How does a binder grip a largely helical surface where greasy side chains lie among polar and charged ones? That is the problem posed by this site on a DUF4326 domain-containing protein from an unclassified Yonginvirus: covering nonpolar surface pays, but buried polar groups need partners.

The target: MQCKCKKGYKSTWDNLCANCRTPQQQKLHSAKMDEVMEYRITIGNKHHGTKGEYIGRGSPMGNPFVVHGDQDREQAIAGYRNWLTKCIDMQEPTIIAELNRLAYKLIDEKELTLICFCAPKACHGNVIADVLRKVLYDYCNPNI

The starting nanobody: EVQLVESGGGLVQAGGSLRLSCVASGIDLRRYAMAWYRQPPGNERDWVATIWLLFSSSADSVKGRFTVSRDNAKNTLYLQMNSLEPEDTATYYCWDANNKIWGQGTLVTVSS

In silico complex, binder last:
């Protein structure tokens, strides 16, 4: 999302672009990025036998938007992102409970593998990973 | 066995305050998404507030008046209710979103 200063894009981490941060805010942002990069989230394909947390159809995080081909993929991911954002805004209990569980697994183990059927192609797992990274950023830096 | 036991309900005049407690056993509250719901007489259960990880959120109808919190040492979830209105009259339930367990409820009656 472009910043109102029109000289950069806002980070999803603190809603500031590099031009709008004070030097102290930039130092904090860089430190938070370093801590979050210590945690690894990967997306695996169920057909490859990779162990992890299933996020496909039938799980709480399953994507209700059907992908019929590569042309539909971007639209389905955007639809999922909007849907998940609304669920979080409404505090939908099934979604919040599953995000809480996944977040604590990531915190405890320093890594989390999300299992779907579409990896290595982009999927709703990328959206879940983005949300978990944001949650982790706040967990590592509770005083912001 | 997981149990949630609410307490702290009662009769209070409009504008007053109450603090509800929910004591958990069989789980560590710290690791679960916990919520308060309420059921007004003759109505369905409505979401009041949720706490998970370091986040808390509340329904628009109670925002600024009700605060959810927890004390991990006492394994207890709290709902601080301020500026109570007659429309807040309900049975209040503690809920564990992960295990899908309800407490038995505690009645709050707000008189005008």
């Amino acid at each position: 999302m472009q910043c109102k200063c029109k000289k950069g894009y806002k980070s999803t981490w603190d809603n500031l672009c590099a031009n709008c941060r004070t030097p102290q805010q930039q130092k904090l942002h860089s430190a938070k990025m370093d801590e979050v990069m210590e945690y690894r989230i990967t997306i695996g394909n169920k057909h490859h036998g990779t162990k992890g947390e299933y996020i496909g159809r039938g799980s709480p995080m399953g994507n209700p938007f059907v992908v019929h081909g590569d042309q539909d993929r971007e639209q389905a991911i955007a639809g999922y992102r909007n849907w998940l954002t609304k669920c979080i805004d409404m505090q939908e209990p099934t979604i919040i409970a599953e995000l809480n569980r996944l977040a604590y697994k990531l915190i405890d183990e320093k890594e989390l593998t999300l299992i779907c059927f579409c990896a290595p192609k982009a999927c709703h797992g990328n959206v879940i990973a983005d949300v978990l990274r944001k949650v982790l950023y706040d967990y590592c830096n509770p005083n912001i | 066995e997981v149990q949630l036991v609410e307490s702290g309900g009662g009769l209070v005049q409009a504008g007053g305050s109450l603090r509800l407690s929910c004591v958990a056993s069989g789980i560590d509250l710290r690791r679960y998404a916990m919520a308060w719901y309420r059921q007004p007489p003759g109505n369905e259960r409505d979401w009041v507030a949720t706490i998970w990880l370091l986040f808390s959120s509340s329904a628009d109808s109670v925002k600024g008046r009700f605060t959810v919190s927890r004390d991990n040492a006492k394994n207890t979830l709290y709902l601080q209710m301020n500026s109570l209105e007659p429309e807040d009259t309900a049975t209040y339930y503690c809920w564990d979103a992960n295990n899908k367990i309800w407490g038995q409820g505690t009645l709050v009656t707000v008189s005008s």

All structures and binding effects here are computed, not measured. Residues are numbered sequentially along each chain, not by an antibody scheme. Each mutant is made from and compared with the parent, the best design so far, and its swaps carry forward only if it becomes the new parent.

## Positions 30, 31 and 98

Could R30D+R31S+N98E weaken the interaction? Yes, it likely weakens it greatly. In the parent's CDR1, R30 and R31 make backbone hydrogen bonds to target Y104 and N100, and R31 forms a salt bridge with target D108. In CDR3, N98 hydrogen-bonds to the backbone of target A97. Serine cannot keep that salt bridge, but the mutant has no reliable pose, and no swap can be singled out.

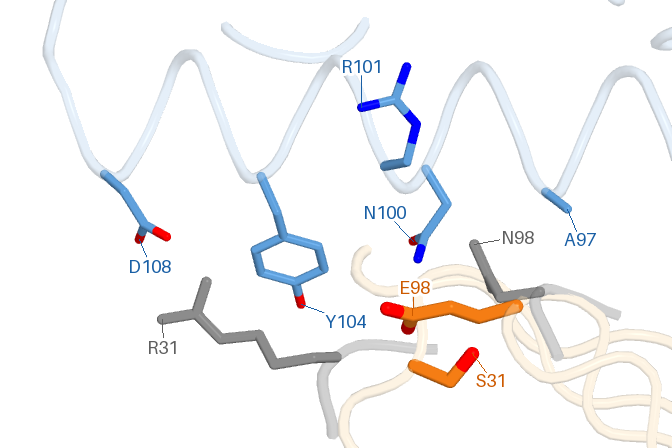
R31S and N98E overlaid on the parent's pose near target A97, Y104 and D108, with old side chains gray, new ones orange and target residues blue. Dashes in these pictures mark polar contacts in a single prediction; only those that persist from model to model count as bonds in the text.

## Position 57

Would the nanobody bind better or worse after S57G? Neither; it should be similar. S57 in CDR2 rests against target Q91, which glycine only grazes. Binder L53 also loses its hydrogen bond to target N100 and its contact with A103, so the contacts do not explain the tie.

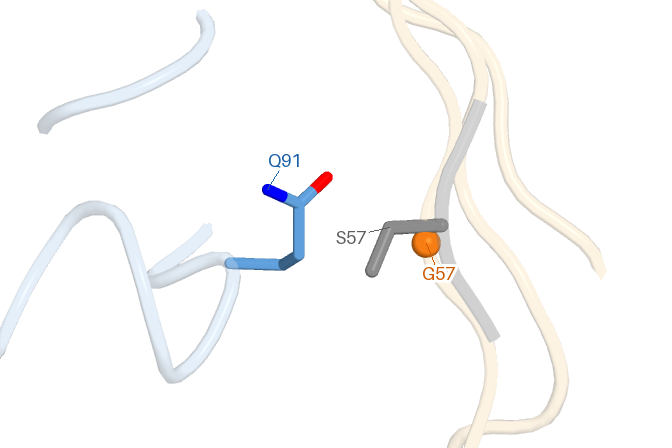
S57G beside target Q91.

## Position 97

Where does A97L stand relative to the parent? Ahead in predicted binding, and it becomes the new parent. This CDR3 alanine hardly reaches target P93 and A97, whereas leucine packs against target P93 and I96. The longer side chain probably covers nonpolar surface that alanine leaves open.

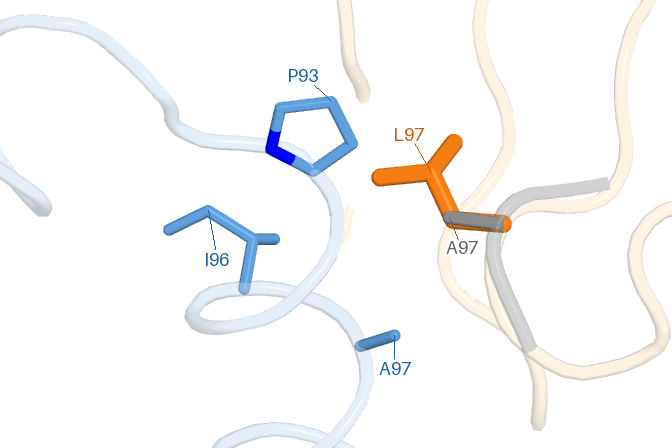
Binder A97L with target P93, I96 and A97.

## Position 55

Is F55G likely to gain or lose affinity? It is likely to lose it. The CDR2 phenylalanine lies against target V135 and D138, while glycine makes no lasting contact. Binder L53 and L54 pick up contact with V135, but L54 leaves target Y139, and this rearrangement apparently cannot replace the ring.

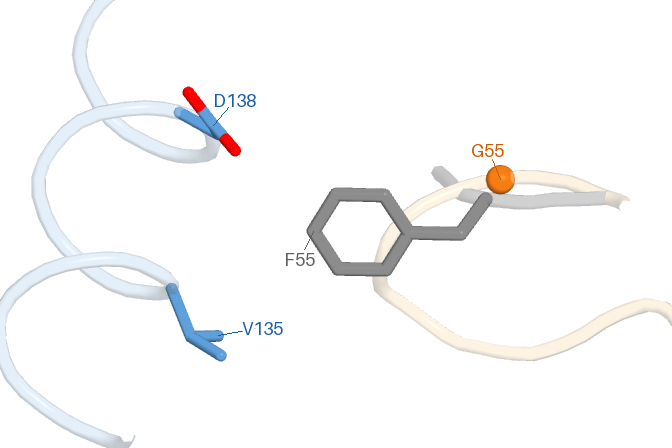
F55G beside target V135 and D138.

## Positions 55, 97 and 98

Is F55L+L97H+N98L favorable for binding? It is predicted to be strongly unfavorable, with no dependable pose. The swaps remove the ring from target V135, put a polar side chain where leucine meets target P93 and I96, and delete the amide that bonds to target A97. Any of these could contribute.

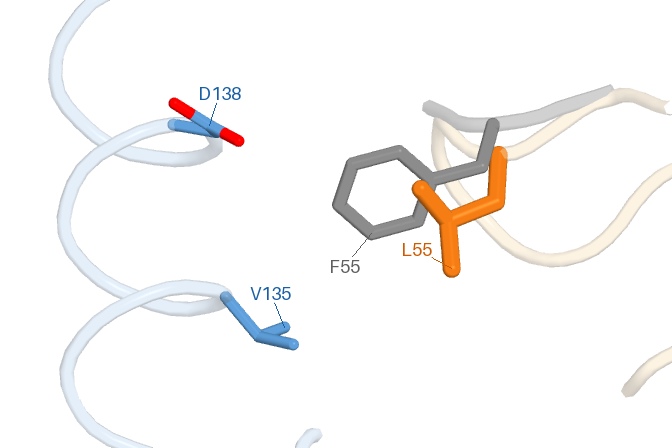
F55L overlaid on the parent's pose near target V135 and D138.

## Positions 30, 32 and 53

Could R30W+Y32L+L53H weaken the interaction? Yes, a large loss is predicted, and the pose shifts. Binder W30 trades a backbone hydrogen bond to target Y104 for packing on Y104 and Y139, while binder position 32 still only brushes target N100. In CDR2, H53 hydrogen-bonds to target Y104 and D138 but gives up leucine's links to N100 and A103. New hydrogen bonds need not make up for a disturbed fit.

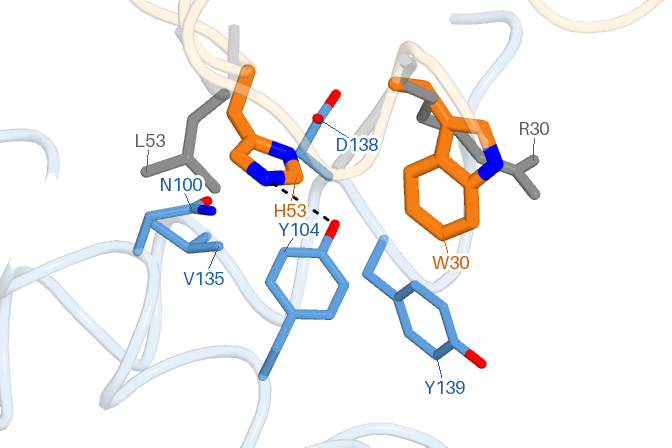
L53H and R30W near target Y104, D138 and Y139, with the parent overlaid on the new pose.

## Positions 53, 55 and 98

Would binding be better or worse after L53V+F55W+N98R? Worse, by prediction. The nanobody sits differently: its V53 moves from target N100, A103 and Y104 to V135 and D138, and its W55 spreads onto target I96, L99, N100 and A103. Binder R98 leaves target A97 for Y139 and a salt bridge with E35. So broad a rearrangement obscures each swap's share.

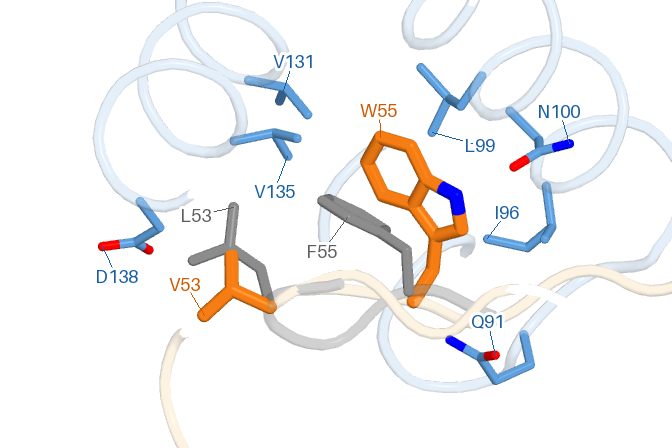
F55W and L53V near target I96, N100 and V135, with the parent overlaid on the new pose.

## Glutamine at 52

Where does W52Q stand against the parent? Far behind in predicted binding, without a trustworthy pose. The CDR2 tryptophan spans target I96, L99, N100 and V135. Glutamine, smaller and more polar, probably cannot cover this mostly greasy patch.

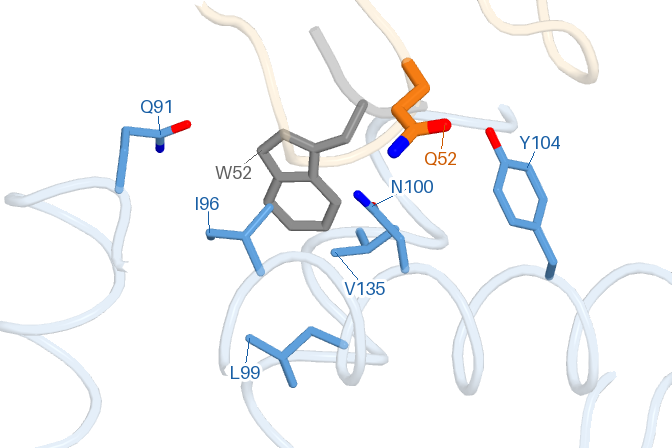
W52Q with target I96, L99, N100 and V135.

## Proline at 33

Should A33P gain or lose affinity? It is expected to lose a great deal. A33 in CDR1 sits against target N100, and the mutant cannot be placed with confidence. Proline may crowd that spot or distort the binder's backbone.

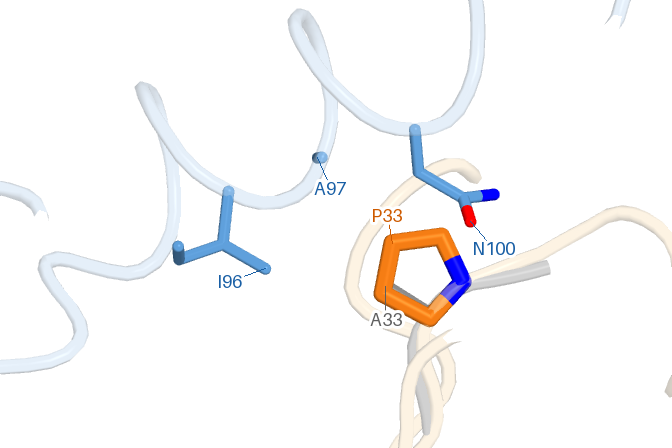
A33P overlaid on the parent's pose near target I96, A97 and N100.

## Tyrosine at 52

Is W52Y favorable or unfavorable? Highly unfavorable in the prediction, which yields no convincing pose. Tyrosine is aromatic yet fares like glutamine, suggesting that target I96, L99, N100 and V135 call for the breadth and shape of tryptophan's double ring.

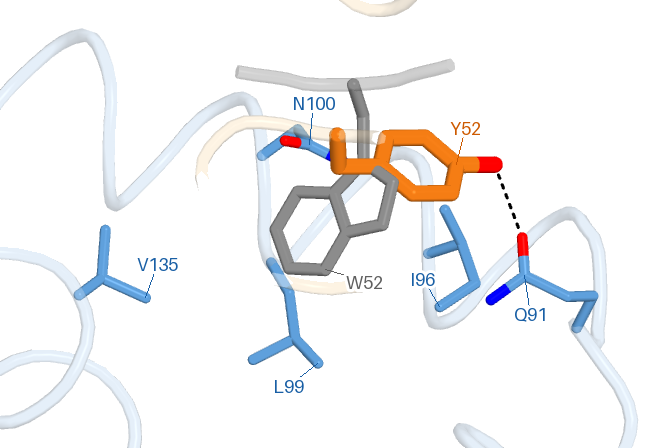
W52Y with target I96, L99, N100 and V135.

## Positions 32, 97 and 98

Could Y32E+L97A+N98W weaken the interaction? Unlikely; it should stay similar. Binder position 32 remains marginal, and alanine surrenders leucine's packing on target P93 and I96. Binder W98 loses asparagine's hydrogen bond but lies against target A97 and R101, while binder T50 and W52 gain contacts with target Q91. Gains and losses may cancel.

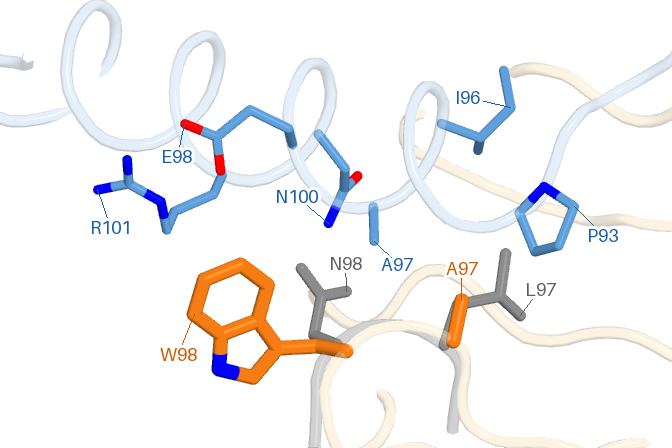
N98W and L97A with target P93, I96, A97 and R101.

## Serine at 33

Would the nanobody bind better or worse after A33S? Much worse, by prediction, and no reliable pose emerges. Serine adds only a hydroxyl to the methyl that meets target N100. Together with the proline result, this suggests a snug spot suited to a small nonpolar group.

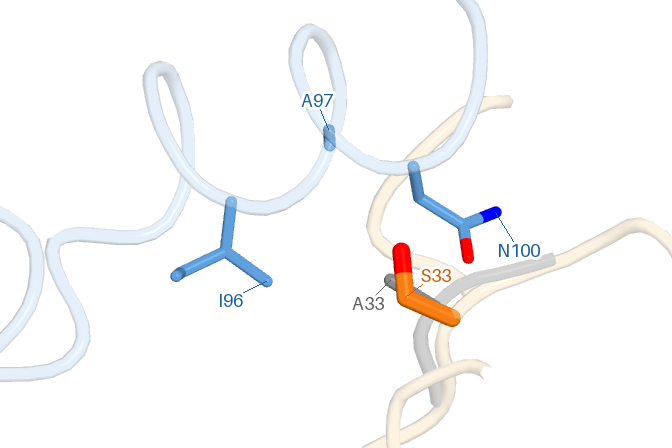
A33S overlaid on the parent's pose near target I96, A97 and N100.

## Positions 32, 55 and 97

Where does Y32M+F55A+L97N stand? Far behind the parent in computed binding, with its placement uncertain. Binder Y32 has little contact to lose, but F55 covers target V135 and D138, and L97 covers target P93 and I96. Removing both hydrophobic side chains is a plausible cause.

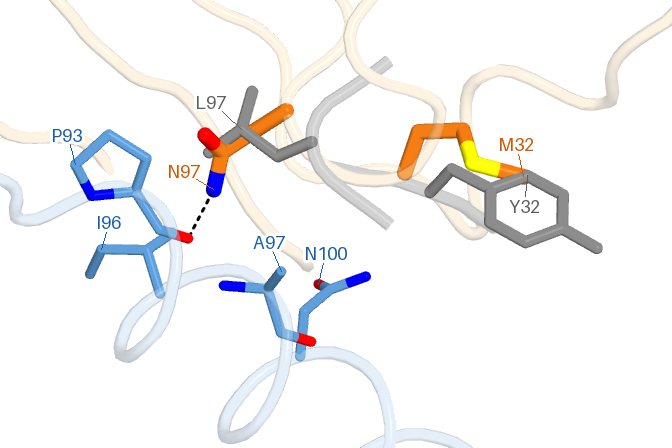
L97N and Y32M with target P93, I96 and N100.

## Position 32

Is Y32S likely to gain or lose affinity? It is likely to gain, and it becomes the parent. Both tyrosine and serine merely skim target N100, but binder N98 now hydrogen-bonds to that residue. The benefit may be indirect, with a smaller CDR1 side chain letting CDR3 settle.

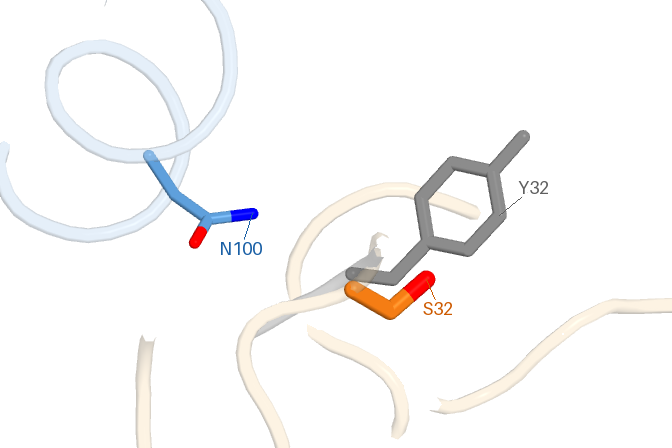
Y32S beside target N100.

## Positions 29, 54 and 56

Is L29I+L54V+S56T favorable or unfavorable for binding? Favorable, as modelled, so this mutant is the new parent. Binder positions 29 and 56 have no persistent target contact before or after. V54 keeps target Y139 but loses P142, and binder R30 loses its hydrogen bond to target Y104. The contacts do not explain the gain.

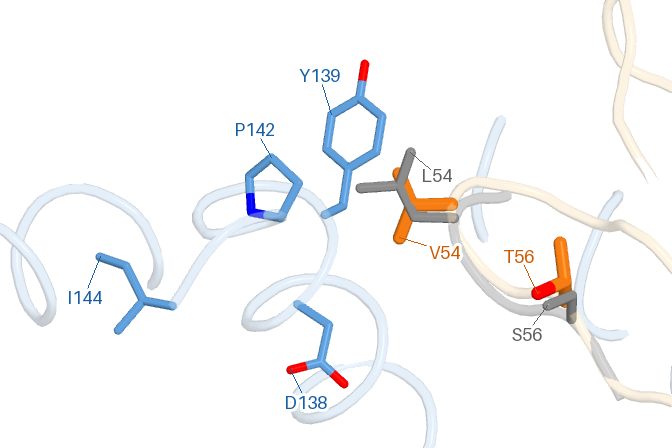
L54V and S56T near target D138, Y139 and P142.

## Positions 53, 55 and 98 again

Could L53A+F55G+N98Q weaken the interaction? Yes, it likely does. Binder A53 keeps the backbone hydrogen bond to target N100 and contact with Y104, but loses A103 and Y139. Glycine abandons target V135 and D138, and binder Q98 bonds to target N100 but no longer to A97. Lost packing is a plausible cause, consistent with F55G alone.

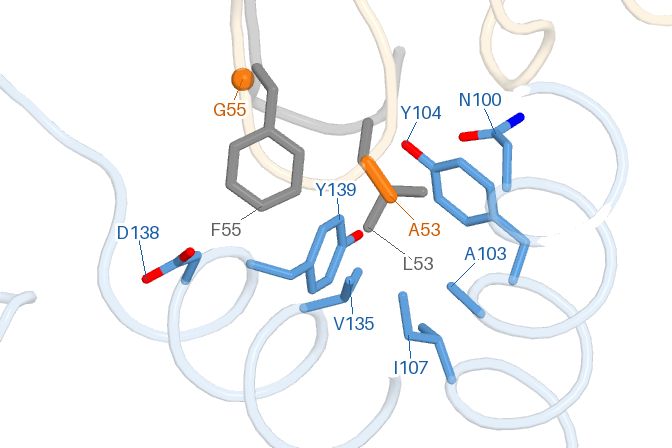
L53A and F55G with target A103, Y104, V135, D138 and Y139.

## Position 53

Would binding be better or worse after L53K? Far worse, the prediction suggests, with no credible pose. Leucine nestles among target N100, A103, Y104 and Y139. Lysine would probably bury a charge there with no close partner.

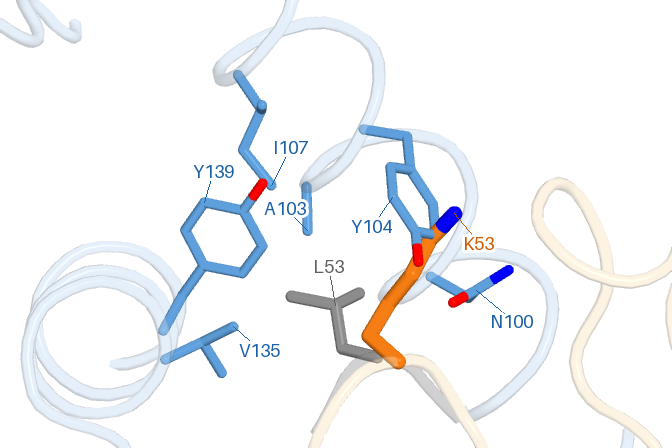
L53K overlaid on the parent's pose near target N100, A103, Y104 and Y139.

## What does this target want?

The best design carries L29I+Y32S+L54V+S56T+A97L. It is predicted to bind far better than the start, with a confidently modelled interface.

Its sequence: EVQLVESGGGLVQAGGSLRLSCVASGIDIRRSAMAWYRQPPGNERDWVATIWLVFTSSADSVKGRFTVSRDNAKNTLYLQMNSLEPEDTATYYCWDLNNKIWGQGTLVTVSS

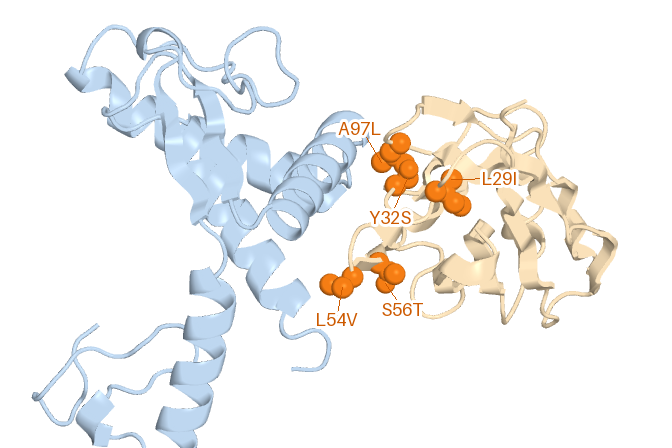
The final complex, with the target pale blue, the binder pale orange and side chains changed from the start as orange spheres.

The predictions favor a hydrophobic CDR2 core: tryptophan at 52 across target I96, L99, N100 and V135, leucine at 53 against target A103 and Y104, and phenylalanine at 55 on target V135 and D138. Leucine at binder position 97 extends that cover to target P93.

Around target N100, they favor alanine at binder position 33, serine at 32, and hydrogen bonds from binder R31, L53 and N98. R31 also pairs with target D108, although neither it nor N98 is tested alone. Binder I29, V54 and T56 are supported only as a group.

The predictions argue against replacing the binder's W52, even with tyrosine, putting serine or proline at 33, placing lysine at 53, or stripping the ring from 55.